Designing a minibinder against a GNAT family N-acetyltransferase

The target is a GNAT family N-acetyltransferase from Actinomycetes.

Target sequence: MIVRPAEPADLPTLAPLWRAAWLDGHEGHVPAELMDARGPDHFAVHTEKYIASTLVAAEADGRILGLIILGDDDGEVIQLAVDGSARGKGVGGMLLRSAEERFRGRHREAWLAVVPGNTRARRMYEFHGWRDTGPITYQAPTASGTVDVPVHRYVKDLTASDAEAPGPAAGGPEPQSSLRKPESTA

Starting binder sequence: PKLSDFKTEEEYKAYFKKEFEELAEEFEAGKMSEEEYARLLLSLKNKALSFYEAFNPNYRPIQ

A model of the two together, with the target as the first chain:
């Protein structure tokens, strides 16, 4: 499994992958009008918009297991999506580390925003050393107007080397607070 | 349509204006029920919104 830039030929695969992962994390946790606005057209259009800043995790046979969309201008992780059948294989951690390396030297800090109810994503970011800095408001357009969606802003300091990051949890008197599972990062 | 079918914001706005007008003409001609019109109109609004968000740098999807 490797991480590579997305290619135009990937678009038909990436849009449904992103939509499925988004629905899994947001259904029941955002207003119904936002759910209606996030149909297949949203993901098709936005996958095309972001293709130049998207990385994919792919197997040797070309099967795509996940994607990460990056805001290169400001160090944002815009979206991280892992195929449901590929969970537990370290795909999310591999993509996230690739994003951090792309931002390192360009940004002092990476950031992202995630809805509070997407607890799987929040736990994964915290496991990888991202820090929750509290709520902000995302203003989401819908067919009937803008709705406010509370989200949590997460950040990661990129000025330290990953080689200096804390290891797996376990028993040491390390001052750093991250807990990593080696399997989820491989 | 795809995002790359439109070179400018004006192009996609003109495309969707025509789509809304055609839908309204079909309804006024009696080719669909009020319920069907409302459903198709909402679907078209959400499709148009996807392009509006793509052309507006202030709108990003959330995770």
């Amino acid at each position: 499994m490797i991480v590579r830039p997305a290619e135009p030929a990937d678009l038909p695969t990436l849009a449904p992958l992103w939509r499925a992962a988004w629905l899994d994390g947001h259904e029941g946790h955002v207003p119904a009008e936002l759910m209606d606005a996030r149909g297949p057209d949203h993901f098709a259009v936005h996958t095309e918009k972001y293709i130049a800043s998207t990385l994919v995790a792919a197997e040797a046979d070309g099967r795509i297991l996940g994607l990460i969309i990056l805001g290169d201008d400001d160090g944002e992780v815009i979206q991280l999506a892992v195929d449901g059948s590929a969970r537990g294989k370290g795909v999310g951690g591999m993509l996230l580390r690739s994003a951090e390396e792309r931002f390192r030297g360009r940004h002092r800090e990476a950031w992202l925003a995630v809805v509070p109810g997407n607890t799987r994503a929040r736990r994964m970011y915290e496991f990888h050393g991202w820090r929750d800095t509290g709520p902000i408001t995302y203003q989401a357009p819908t067919a009937s107007g803008t709705v406010d969606v509370p989200v949590h802003r997460y950040v990661k300091d990129l000025t330290a080397s990953d080689a200096e990051a804390p290891g797996p949890a376990a028993g040491g008197p390390e001052p750093q607070s991250s807990l990593r599972k080696p399997e989820s990062t491989a | 349509p795809k995002l790359s079918d439109f070179k400018t914001e004006e192009e996609y706005k003109a495309y969707f204006k025509k789509e809304f007008e055609e839908l309204a003409e079909e309804f006024e001609a009696g080719k669909m029920s009020e319920e069907e019109y409302a459903r198709l109109l909402l679907s078209l609004k959400n499709k148009a919104l996807s392009f509006y968000e793509a052309f507006n740098p202030n709108y990003r999807p959330i995770q």

Every structure and every effect on binding described here is a computed prediction, not a measurement.

What happens when Leu49Ala and Ser50Val are made together in the binder's second helix? Leu49 rests on target Pro141 and Thr142, while Ser50 hydrogen-bonds to the backbone of target His42. The pair is predicted to impair binding greatly, leaving no reliable bound structure, and is dropped. Alanine has less reach and valine has no hydroxyl, so either could be responsible.

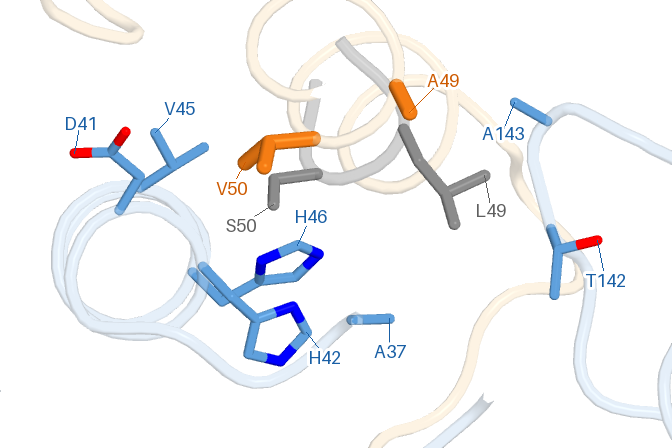
Leu49Ala and Ser50Val near target His42, Val45 and Thr142, with old side chains gray, new ones orange and target residues blue. Each close-up shows one of several predicted models, with close polar atoms joined by dashes; the description keeps to bonds found in a majority of the models.

How does the binder fare with Asn46Lys and Ser50Tyr? Asn46 lies against target Asp36 and Ala37, and Ser50 against target His42 and Val45. This is a much poorer predicted binder, with no trustworthy placement. Tyrosine may be too bulky for the serine's site, though the lysine could also be at fault.

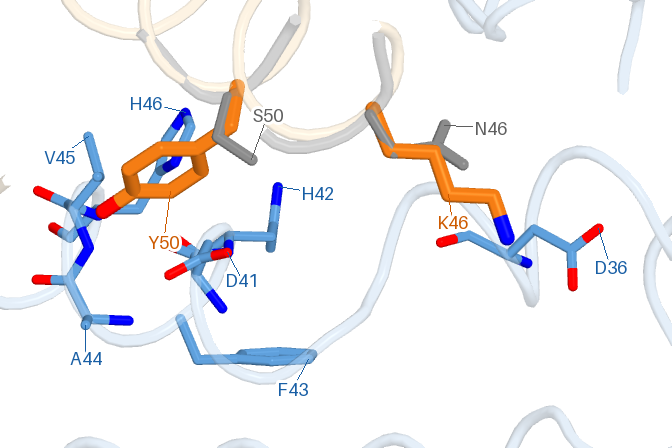
Asn46Lys and Ser50Tyr, overlaid on the earlier pose, near target Asp36, His42 and Val45.

What about two loop changes, Leu3Phe and Tyr59Phe? Leu3 contacts target Val45, Glu48 and Lys49, and Tyr59 touches target Pro141. Together they are predicted to improve binding, and this becomes the working design, the basis for further changes. Phe3 keeps the same partners, while Phe59 adds target His46. Better nonpolar packing at either site could explain the gain.

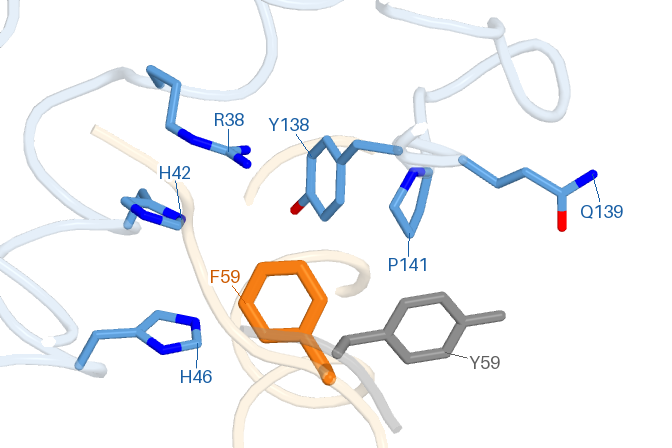
Tyr59Phe beside target His46 and Pro141.

Does Lys2Arg make a difference? Binder Lys2 only grazes target Glu48. Predicted binding is essentially unchanged, so the change is not kept. Arginine carries the same charge and makes the same glancing contact, although binder Ile62 picks up target Val151.

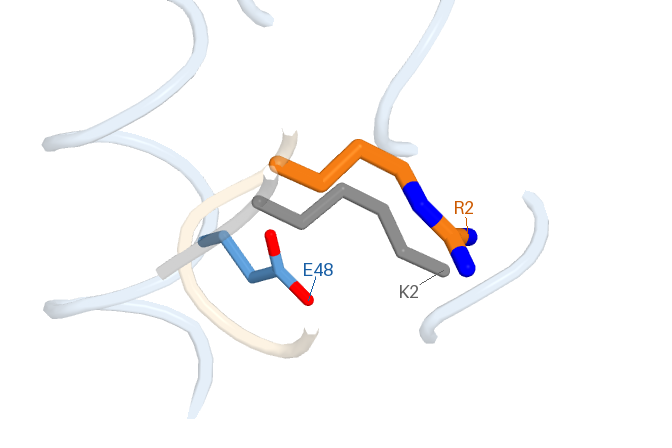
Lys2Arg beside target Glu48.

What follows from Thr8Ser with Pro61Leu? Thr8 has no lasting contact with the target, whereas Pro61 sits on target Tyr50 and Ile78. The result is a far poorer predicted binder, without a dependable bound arrangement. Replacing proline loosens a backbone, but this step cannot separate that effect from the change at position 8.

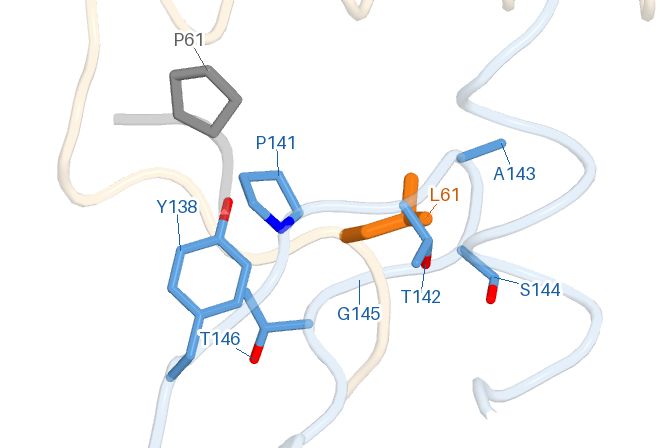
Pro61Leu, overlaid on the earlier pose, with target Tyr138, Pro141 and Thr142.

How do Lys45Arg and Tyr52Gln play out in the second helix? Lys45 touches target Ala143, and Tyr52 makes no consistent target contact. They are predicted to impair binding severely, and the binder cannot be placed with confidence. The contacts offer little explanation, though Tyr52 might support the binder's own fold.

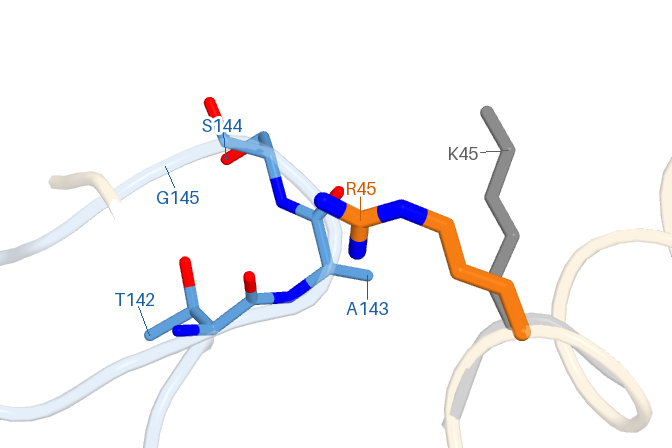
Lys45Arg, overlaid on the earlier pose, near target Thr142 and Ala143.

And Lys45His with Phe51Tyr? Lys45 again starts against target Ala143, while Phe51 leans on target Val45. This too is a much poorer predicted binder with no reliable placement. Histidine shortens one side chain and tyrosine adds a polar group to the other, and either might disturb the fit.

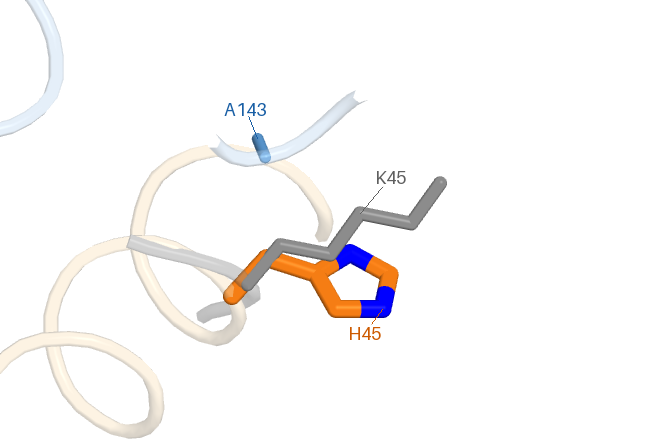
Lys45His, overlaid on the earlier pose, beside target Ala143.

What does Ser4Lys do alone? This binder loop serine hydrogen-bonds to target Glu48 through both backbone and side chain. The change is predicted to impair binding sharply, and no convincing complex forms. Although lysine complements glutamate's charge, it probably cannot reproduce the short reach of the hydroxyl.

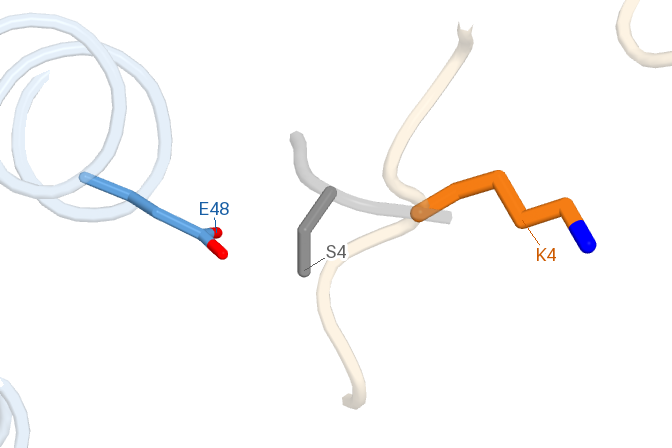
Ser4Lys, overlaid on the earlier pose, beside target Glu48.

What comes of Leu42Gln with Ala54Gly? Leu42 brushes target Ala143, and the backbone of Ala54 hydrogen-bonds to target Lys49. The variant is a far poorer predicted binder. Gln42 stays peripheral, and Gly54 only skims target Val45 and Lys49, whose hydrogen bonding moves to binder Glu53 and Asn56. Glycine may loosen the helix, but its effect is not isolated.

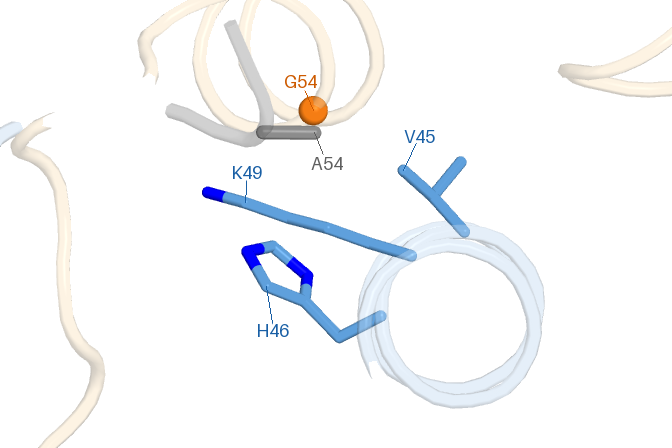
Ala54Gly near target Val45, His46 and Lys49.

What if Lys2Arg is paired with Ile62Met? Lys2 is barely in reach of target Glu48, while Ile62, in the binder's tail, contacts target Tyr138 and makes a backbone hydrogen bond to target Gln79. The pair is predicted to improve binding and joins the working design. Met62 spreads over target Val115, Tyr138, Val149 and Val151, with backbone bonds to target Trp22 and Tyr138. Since Lys2Arg alone did little, the likely source is flexible methionine fitting this nonpolar patch.

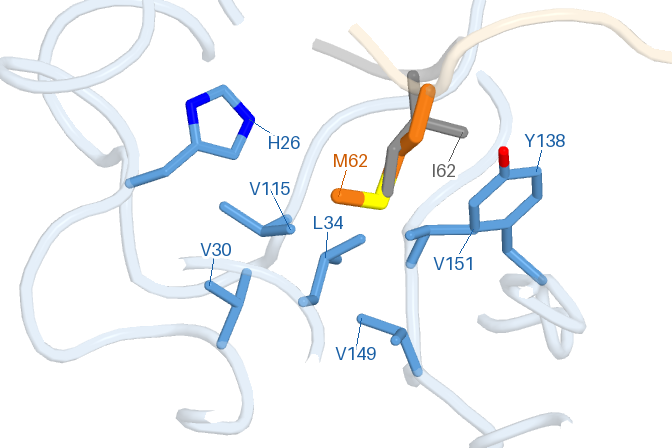
Ile62Met among target Val115, Tyr138, Val149 and Val151.

How do Ser4His and Gln63Leu fare? Ser4 bonds to target Glu48, and the terminal Gln63 hydrogen-bonds to target His26, Val77, Leu80 and Tyr125. They make a much poorer predicted binder. His4 touches Glu48 without hydrogen bonding, while Leu63 moves onto target Val115, Tyr138, Val149 and Val151. Given the result of Ser4Lys, losing the serine is a plausible cause, though leucine may contribute.

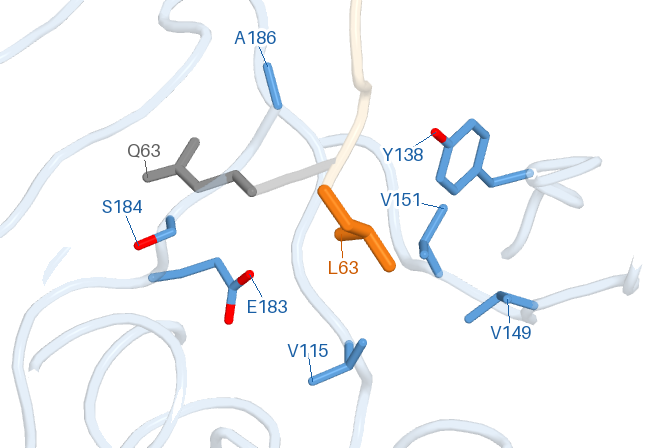
Gln63Leu near target Val115, Tyr138, Val149 and Val151.

How does Ser4Lys behave now that Arg2 and Met62 are present? Ser4 still makes both hydrogen bonds to target Glu48. Once more the change is predicted to impair binding greatly, with no reliable placement. The altered tail apparently cannot make up for the missing serine.

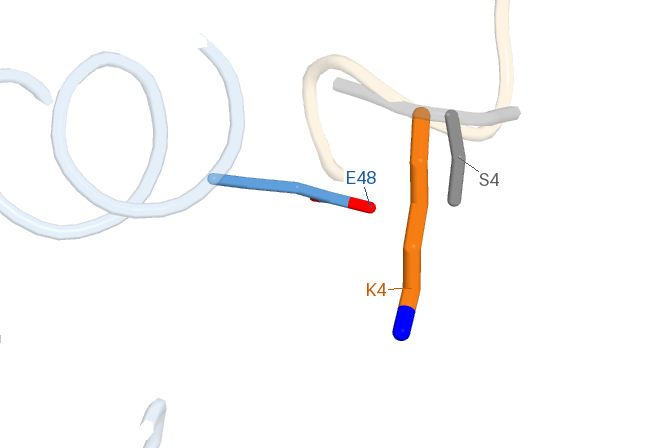
Ser4Lys, overlaid on the working design's pose, next to target Glu48.

What is the effect of adding a hydroxyl with Phe3Tyr? Binder Phe3 lies across target Val45, Glu48 and Lys49. The variant is a better predicted binder and becomes the working design. Tyr3 keeps those partners, and Ser4 loses its backbone bond to Glu48, so the contacts do not explain the gain. A polar ring tip may simply suit the charged surroundings.

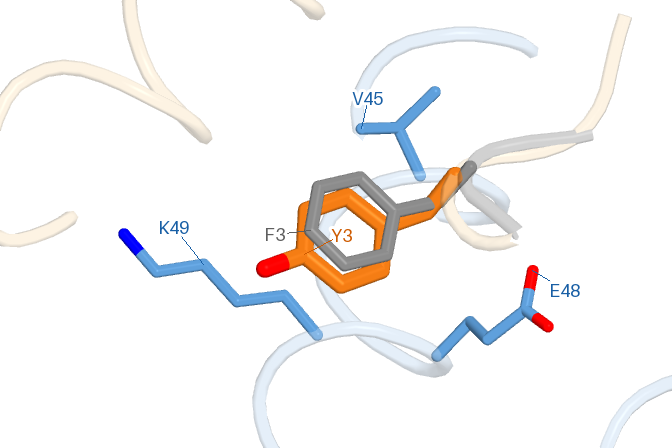
Phe3Tyr against target Val45, Glu48 and Lys49.

What happens with Leu49Arg alone? Binder Leu49 covers target Pro141 and Thr142. The change is predicted to impair binding heavily. Arg49 leaves both residues for target Ala143, suggesting that this loop of the target is better matched by a compact nonpolar side chain than a long charged one.

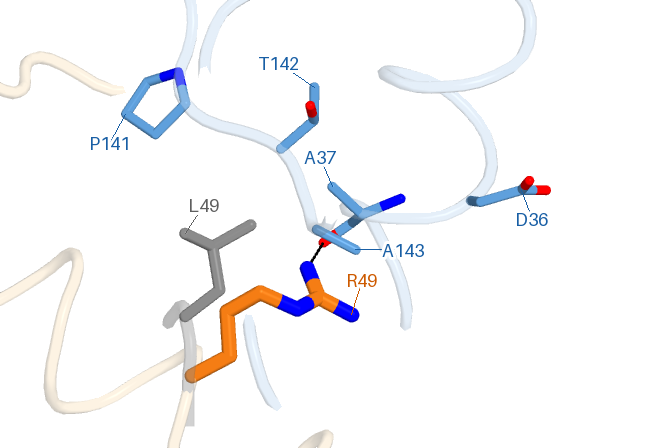
Leu49Arg near target Pro141, Thr142 and Ala143.

And Tyr3Glu with Leu49Tyr? Tyr3 rests on target Val45, Glu48 and Lys49, and Leu49 on target Pro141 and Thr142. A far poorer predicted binder results, its position uncertain. Glutamate removes a ring and may repel Glu48, while tyrosine may crowd the leucine's site; their shares cannot be separated.

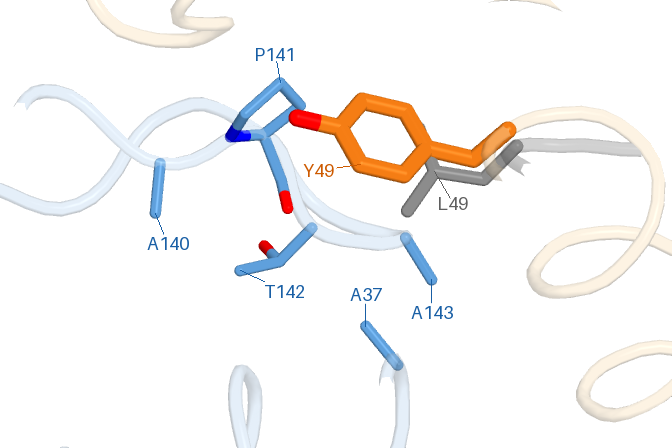
Leu49Tyr, overlaid on the earlier pose, near target Pro141 and Thr142.

What does the tail do with Pro61Leu and Gln63Ile? Pro61 contacts target Trp18, Tyr50 and Ile78, and Gln63 hydrogen-bonds to target His26, Val77 and Tyr125. The pair is predicted to improve binding and is kept. The binder shifts, and Leu61 retains proline's partners. Ile63 nestles against target His26, Ala113, Val114, Val115, Tyr138 and Val151, with backbone bonds to target Arg38 and Gln79. Added nonpolar burial may outweigh the salt bridges that binder Glu53 and Arg60 lose. Pro61Leu fared badly alongside Thr8Ser, so its context evidently matters.

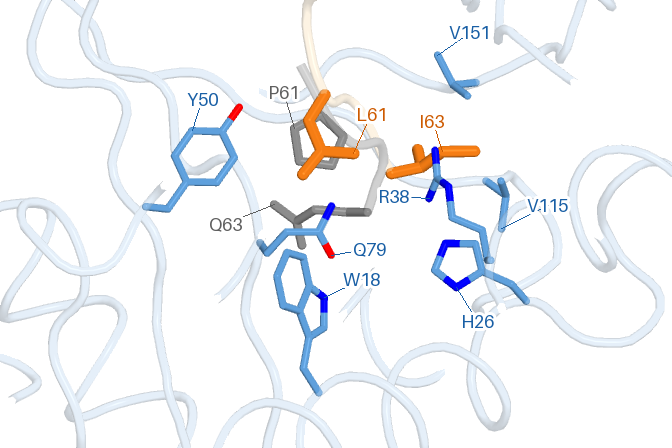
Pro61Leu and Gln63Ile among target Trp18, His26, Tyr50, Val115 and Val151.

What about Phe51Gly with Arg60Ser? Phe51 sits on target Val45, and the backbone of Arg60 bonds to target Tyr138. These changes are predicted to impair binding drastically, leaving no credible complex, and are dropped. Glycine removes a packing ring and may weaken the helix, but a role for the lost arginine cannot be excluded.

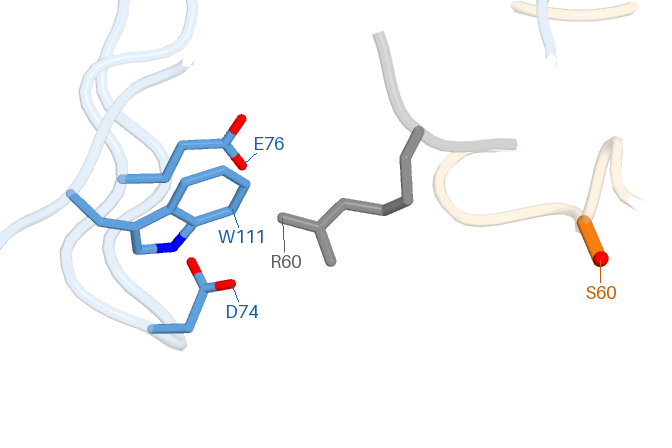
Arg60Ser, overlaid on the earlier pose, near target Asp74, Glu76 and Trp111.

The best design carries Lys2Arg, Leu3Tyr, Tyr59Phe, Pro61Leu, Ile62Met and Gln63Ile. It is a far better predicted binder than the start, with a confidently modelled interface.

Final binder sequence: PRYSDFKTEEEYKAYFKKEFEELAEEFEAGKMSEEEYARLLLSLKNKALSFYEAFNPNFRLMI

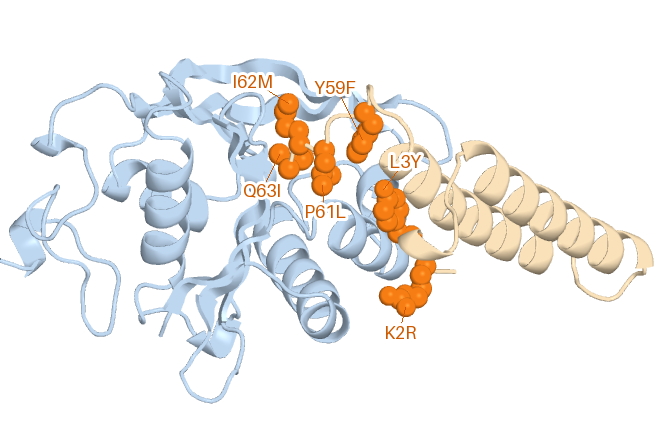
The final complex, with the target pale blue, the binder pale orange and side chains that differ from the start as orange spheres.

For this target, the predictions favor three contact regions. Near the binder's beginning, they favor an aromatic residue at position 3, preferably tyrosine, over target Val45, Glu48 and Lys49, and a small hydrogen-bonding serine at 4 facing Glu48. In the second helix, they favor leucine at 49 on target Pro141 and Thr142. Ser50, bonded to target His42, and Phe51, on target Val45, also seem worth keeping, though they were only changed in pairs.

In the tail, the predictions favor nonpolar side chains: Phe59 on target Pro141, Leu61 on target Trp18, Tyr50 and Ile78, and Met62 and Ile63 on the target surface around Trp111, Ala113, Val115 and Tyr138, supported by backbone hydrogen bonds. They argue against lysine at 4 and arginine at 49 and, less directly, against glutamate at 3 or glycine in the second helix.